# A minibinder against PTS mannose transporter subunit IIC

The starting binder covered a largely helical surface of its target, where aromatic and aliphatic side chains lay among charged residues and neighbouring loops. The target was PTS mannose transporter subunit IIC from an unclassified Fusobacterium, and the 66-residue minibinder met it with two helices.

Target sequence: MGNQIWVAVLCHGNWGKELIEDIKKLFGLKNKFLVFPLLPNMSVEEYREEVEKVLKVAPQNTILISDLYGGTTSNTAIYLGIKYNLNAISGLSFSVILEIDKEEKVEKILEVLFLKQNKNVICVNLIEEFKKI

Starting binder sequence: SSSSSSLELLSSREKEQAEAFAEQMLKRLDEKEKKAKENGGSPEEEQELQEMKRMMKDLLEDLKNN

The two are predicted to dock like this:
């Protein structure tokens, strides 16, 4: 697919991997979802390096999504989002993944998630919220 | 190929803007940390602010070296 979006999922533990697998089984996913579990023995620097290795071969339309606002997954998404000029979102959920996978363009995803009223979605634009500090 | 990376590196101007942003955020995080101590902020809030400051310091060093 020429317009396939890559979605990097940054999540504490393995539940994000299981979520993505279940959505694939139930609905299919047309975009590329890559899951990066933060495991208990990983340092911040180790986690960041693991995510970055994959991002170096990812397309510019890649989106970062973390499970939580705050903490290592969220901060890694902010860091790499700034470094590589990528969009970063917090609030991993079934609903957010489905909304993301409906679109082929990042601009449309941002519009659906942040500019329109959408009862199916509770999520945060990480870098925009970080700017408000 | 290494000469045509999928992700685009920041231009010199974008890199300078990211550095200035990181420096600005460090100042604001310092101020927010002081305010949290003054207003009795939770240990979790203080820990989060410290981690964000570390992140911005790391990013600033990364940008200056690359």
């Amino acid at each position: 697919m020429g317009n396939q979006i890559w979605v990097a999922v940054l999540c504490h533990g393995n539940w994000g991997k299981e979520l993505i697998e279940d959505i694939k089984k139930l609905f299919g996913l047309k975009n590329k979802f890559l899951v990066f579990p933060l495991l208990p023995n990983m340092s911040v620097e180790e986690y960041r390096e693991e995510v970055e290795k994959v991002l170096k071969v990812a397309p510019q339309n890649t989106i970062l999504i973390s499970d939580l606002y705050g903490g290592t997954t969220s901060n890694t998404a902010i860091y790499l989002g700034i470094k590589y000029n990528l969009n970063a979102i917090s609030g991993l959920s079934f609903s957010v993944i489905l909304e993301i996978d409906k679109e082929e363009k990042v601009e449309k995803i941002l519009e659906v998630l942040f500019l329109k009223q959408n009862k199916n979605v509770i999520c945060v634009n990480l870098i925009e919220e970080f700017k408000k500090i | 190929s290494s000469s045509s990376s999928s992700l685009e590196l920041l231009s010199s101007r974008e890199k300078e803007q990211a550095e200035a942003f990181a420096e600005q955020m460090l100042k604001r995080l310092d101020e927010k940390e002081k305010k949290a101590k003054e207003n009795g902020g939770s240990p979790e809030e203080e820990q989060e602010l410290q981690e964000m400051k570390r992140m911005m310091k790391d990013l600033l060093e990364d940008l200056k070296n690359n």

All structures and binding effects were computed, not measured. Each trial made replacements in the baseline, the best binder up to that point.

## Trial 1

The replacements were L to N at position 7, R to Y at 28 and E to R at 51. Binder L7 had nestled among target residues including L55, Y84 and L86. R28 had hydrogen-bonded to the target backbone at K131 and I133, while E51 had grazed target G71 and N75.

The set amounted to a large downgrade in predicted binding. No reliable pose emerged, perhaps partly because polar asparagine suited the leucine's hydrophobic niche poorly.

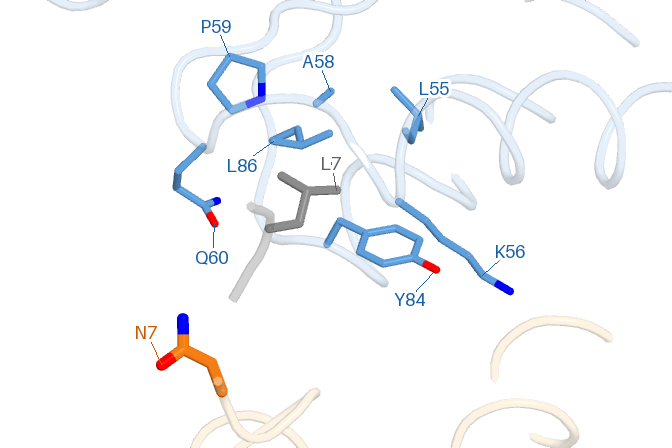
L to N at position 7, overlaid on the baseline pose, with the old side chain gray, the new one orange and target residues including L55, Y84 and L86 blue. Dashes in these pictures mark polar contacts in a single prediction; the discussion ignores those that don't recur across predictions.

## Trial 2

This trial changed S to M at position 6 and M to L at 25. S6 had brushed the target around V57, and M25 had rested against target F130 and I133.

Of the two designs, the baseline was the better predicted binder. M6 reached target V57, but L25 kept only target F130, which binder F21 and L29 lost. Shorter, branched leucine may have disturbed the shared packing.

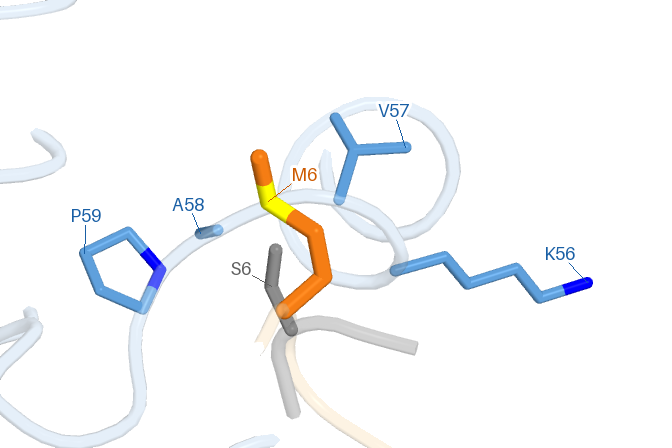
S to M at position 6, with target K56, V57, A58 and P59.

## Trial 3

The replacements were R to K at position 28, M to K at 52 and D to E at 58. R28 had bonded to the target backbone, M52 had touched target F130 and I133, and D58 had formed a salt bridge with target R48.

Modelled with the target, the variant seemed about equal as a binder, and the baseline stayed. K28 kept the bond to target K131 but not I133, while K52 and E58 retained their predecessors' partners. Lysine's long hydrocarbon stem probably stood in for methionine.

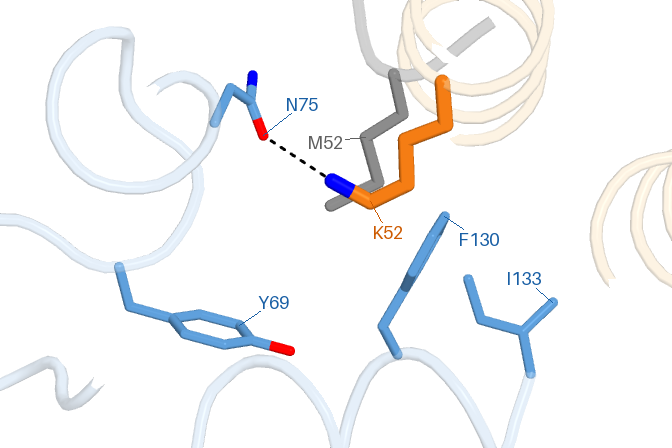
M to K at position 52, with target Y69, N75, F130 and I133.

## Trial 4

L to E at position 10 accompanied M to W at 25. L10 had skimmed target I82, K83 and N85, while M25 had lain against target F130 and I133.

Predicted binding went sharply down against the baseline. E10 made no lasting contact, and although W25 kept both partners, binder L29 lost them. The bulky indole may have crowded out its neighbour.

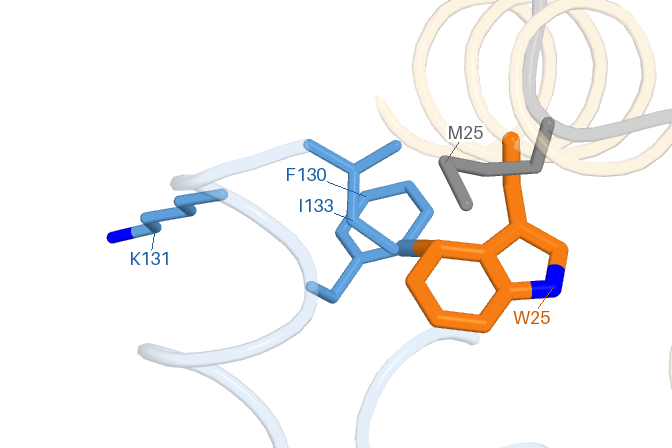
M to W at position 25, with target F130, K131 and I133.

## Trial 5

This trial changed L to R at position 29 and L to D at 59. L29 had contacted target F130 and I133, and L59 target Y79 and I82.

For predicted binding, the pair was very harmful. The complex could not be modelled with confidence, plausibly because both replacements brought charge to hydrophobic surfaces.

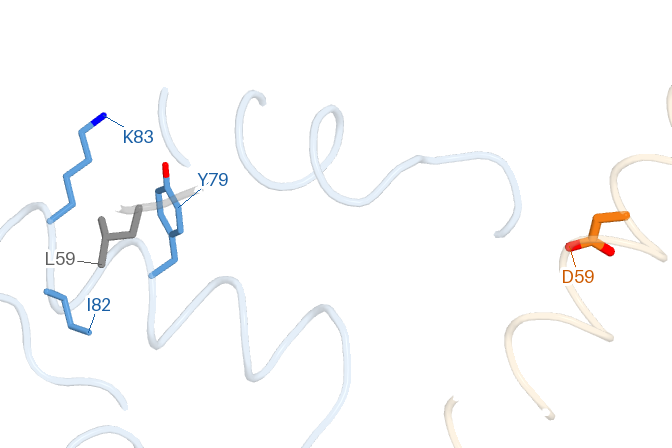
L to D at position 59, overlaid on the baseline pose, with target Y79, I82 and K83.

## Trial 6

The replacements were S to K at position 6 and L to F at 59. S6 had lightly touched the target near A58, and L59 had sat against target Y79 and I82.

They rendered the binder far less potent in prediction. K6 bonded to the backbone of target A58 and met target Y84, while F59 added target K83. However, binder L7 lost target L55 and A58, so the new contacts may have displaced more useful ones.

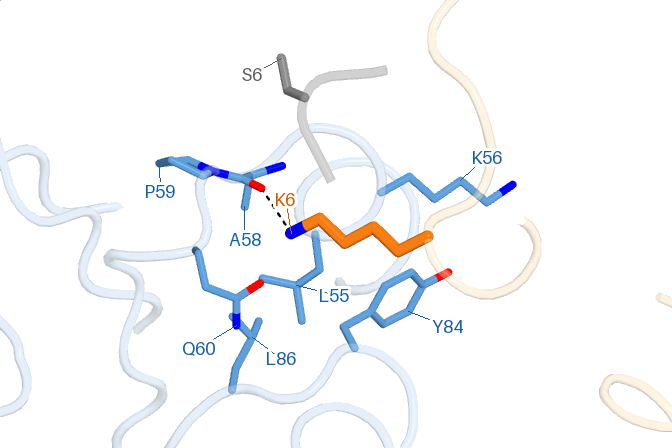
S to K at position 6, with the old binder overlaid on the new pose near target L55, A58 and Y84.

## Trial 7

This trial combined L to M at position 10, R to N at 28 and L to N at 59. On the target, L10 had grazed K83, R28 had bonded to the terminal backbone, and L59 had covered Y79 and I82.

The combination was a major downgrade to computed binding, with no dependable pose. Asparagine was possibly too short at position 28 or too polar at 59.

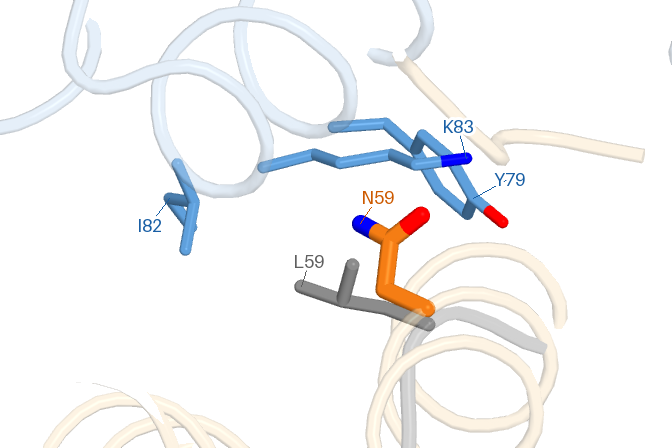
L to N at position 59, overlaid on the baseline pose, with target Y79, I82 and K83.

## Trial 8

K to Y at position 32 came with E to L at 51. K32 had just reached target I133, as E51 had target G71 and N75.

Between baseline and variant, the baseline was by far the better predicted binder. Y32 stayed marginal and L51 had no stable partner. Binder M25 lost target I133 and binder D62 stopped packing against target K83, but these small changes did not readily explain the drop.

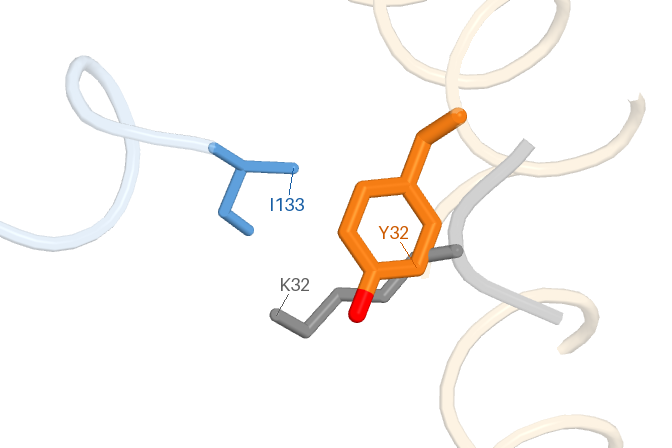
K to Y at position 32, with target I133.

## Trial 9

The replacements were E to G at position 8 and M to K at 52. E8 had brushed target Q60, and M52 had leaned on target F130 and I133.

In the modelled complex, the variant seemed a stronger binder, and both replacements entered the baseline. G8 grazed target K56 and Y84, K52 kept target F130 and hydrogen-bonded to target N75, and binder L63 gained target K83. Because K52 had also appeared in the neutral trial 3, any benefit from it probably depended on the accompanying replacements.

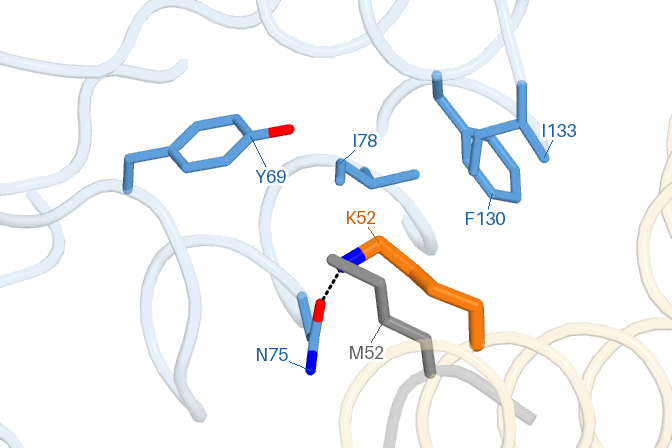
M to K at position 52, with target N75, I78, F130 and I133.

## Trial 10

This trial changed S to Y at position 5 and L to D at 7. S5 had lacked a steady partner, whereas L7 had filled the niche around target L55, Y84 and L86.

Computed binding fell relative to the baseline. Y5 found no partner, D7 only skimmed target K56, and binder D58 lost its salt bridge. Aspartate's charge likely kept it out of the niche.

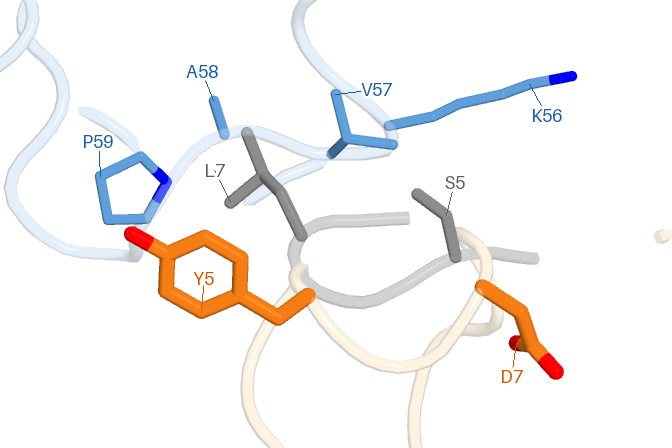
L to D at position 7 and S to Y at 5, with the old binder overlaid on the new pose near target K56 to P59.

## Trial 11

M to Y at position 25 accompanied L to V at 59. In this baseline, M25 had touched target F130 and K131, and L59 target Y79, I82 and K83.

The pair was highly detrimental to predicted binding. Y25 added target I133 and a bond to the backbone of target F130, but V59 kept only target Y79, and binder F21 lost target I82. Uncovering that isoleucine may have outweighed the gains.

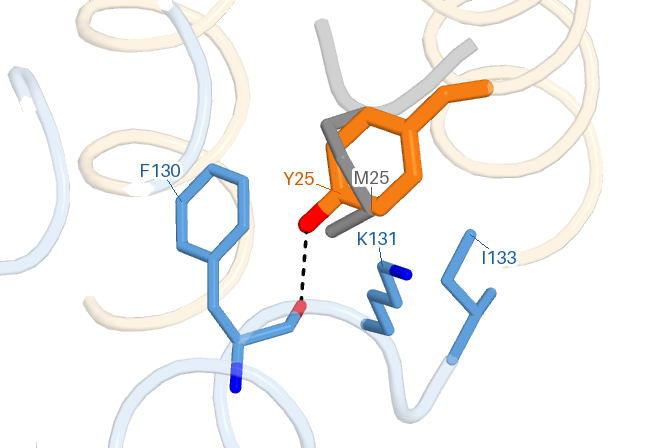
M to Y at position 25, with target F130, K131 and I133.

## Trial 12

The replacements were M to R at position 25 and L to I at 29. Both old residues had pressed on target F130, with M25 also meeting target K131 and L29 target I133.

They left the binder much less potent in prediction, without a trustworthy pose. Arginine's charge beside the target's aromatic ring was a plausible cause, though isoleucine could have contributed.

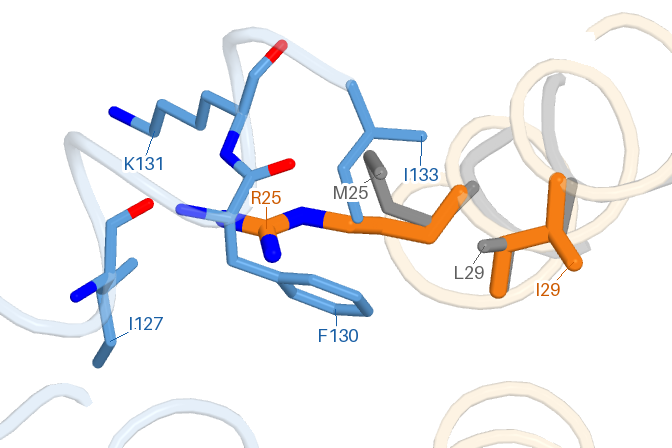
M to R at position 25 and L to I at 29, overlaid on the baseline pose, with target F130, K131 and I133.

## Trial 13

This trial changed L to I at position 7 and L to N at 10. L7 had occupied its niche by target L55 and Q60, and L10 had lain against target K83 and Y84.

This counted as a downgrade in expected binding. I7 kept every partner except target Q60, N10 made no steady contact, and binder L63 lost target K83. Thinner packing around that lysine may have been responsible.

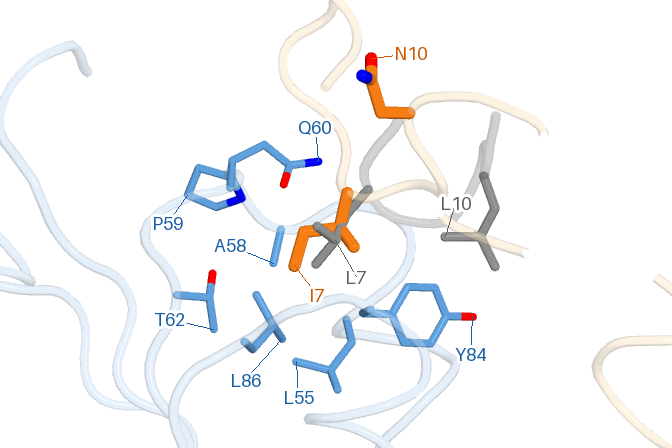
L to I at position 7 and L to N at 10, with target L55, Q60, Y84 and L86.

## Trial 14

The replacements were S to L at position 2, R to F at 28 and L to K at 59. S2 had made no regular contact, R28 had bonded to the target backbone, and L59 had covered target Y79, I82 and K83.

Of the two, the baseline was predicted to bind far better. The variant had no reliable pose. Phenylalanine could not supply arginine's hydrogen bonds, and K59 may have been repelled by target K83.

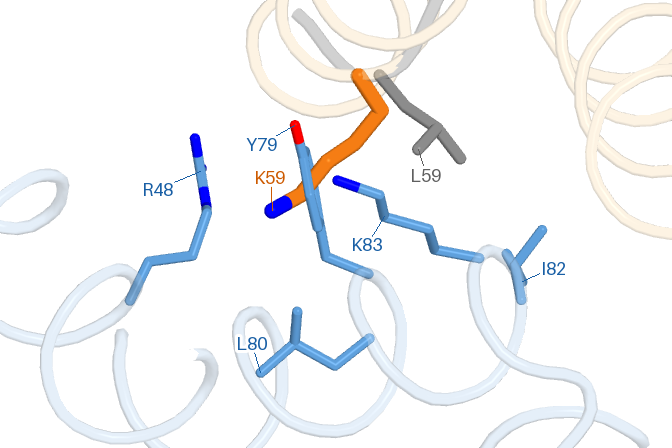
L to K at position 59, overlaid on the baseline pose, with target Y79, I82 and K83.

## Trial 15

This trial changed S to E at positions 2 and 3, and E to R at 14. None of the old residues had consistently touched the target.

Modelled in complex, the variant appeared to bind more strongly, and all three replacements joined the baseline. E2 and E3 stayed free, while R14 hydrogen-bonded to target Q60 and lay against target Y84. The pose shifted: binder A18 gained target K83, and binder L7 lost target L55, A58 and Q60. Arginine's reach may have helped, although its effect was not isolated.

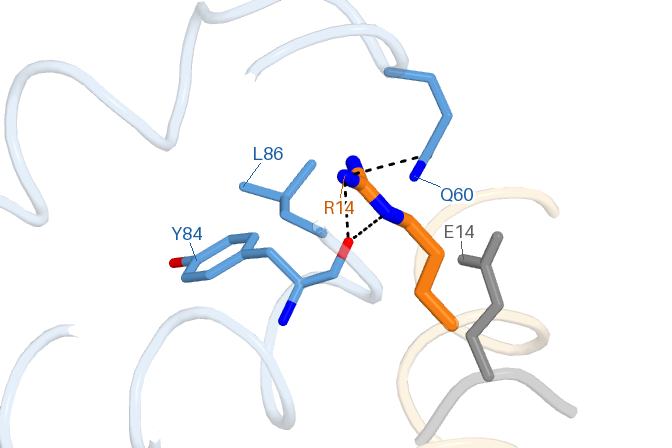
E to R at position 14, with target Q60, Y84 and L86.

## Trial 16

A to S at position 18 came with M to E at 55. A18 had touched target K83, and M55 had spanned target N75, I78, Y79 and F130.

The pair did severe harm to predicted binding. S18 gained backbone bonds to target I82 and K83, but E55 merely brushed target N75 and Y79. A carboxylate probably could not replace methionine on this mostly hydrophobic patch.

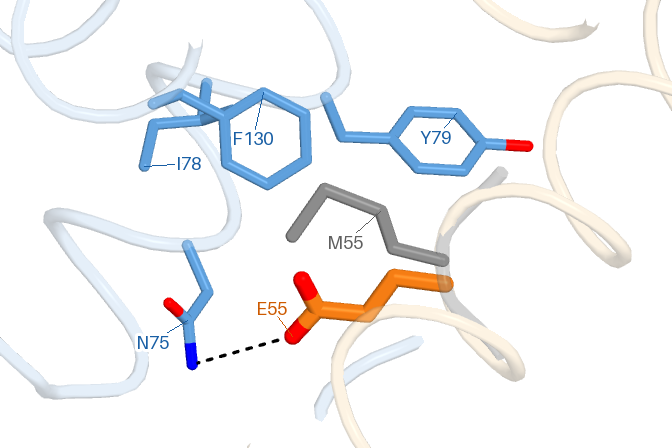
M to E at position 55, with target N75, I78, Y79 and F130.

## The resulting design

The best predicted binder came from trial 15 and carried E2, E3, G8, R14 and K52.

Final binder sequence: SEESSSLGLLSSRRKEQAEAFAEQMLKRLDEKEKKAKENGGSPEEEQELQEKKRMMKDLLEDLKNN

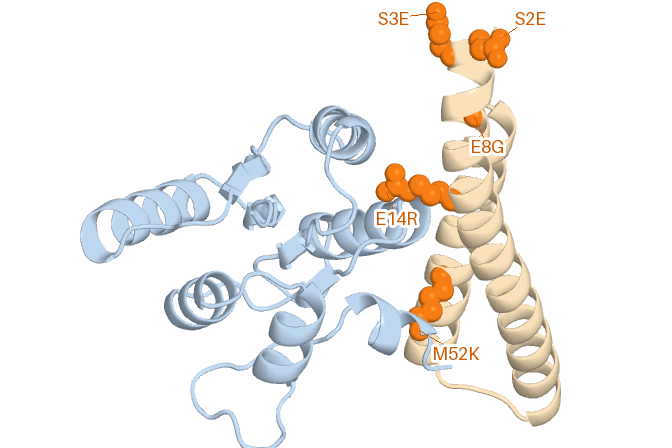
The final complex, with the target pale blue, the binder pale orange and side chains that differ from the start as orange spheres.

## What the target wanted

The predictions favored a hydrophobic binder face, built from F21, M25, L29, M55, M56 and L59, over target I78, Y79, I82, F130 and I133. Flexible methionine at 25 and 55 and leucine at 29 and 59 fared best. Variants with charge at these positions, or altered size at 25 or 59, all fared worse, though each carried several replacements.

At the rim, the favored design used long basic side chains for hydrogen bonds: R14 to target Q60, and R28 and K52 to the target's terminal backbone. Binder D62 paired with target K83. Before the pose shifted, leucines at binder positions 7 and 10 were also preferred. Overall, the predictions favored adding polar contacts at the edge while avoiding any that came at the expense of the central hydrophobic packing.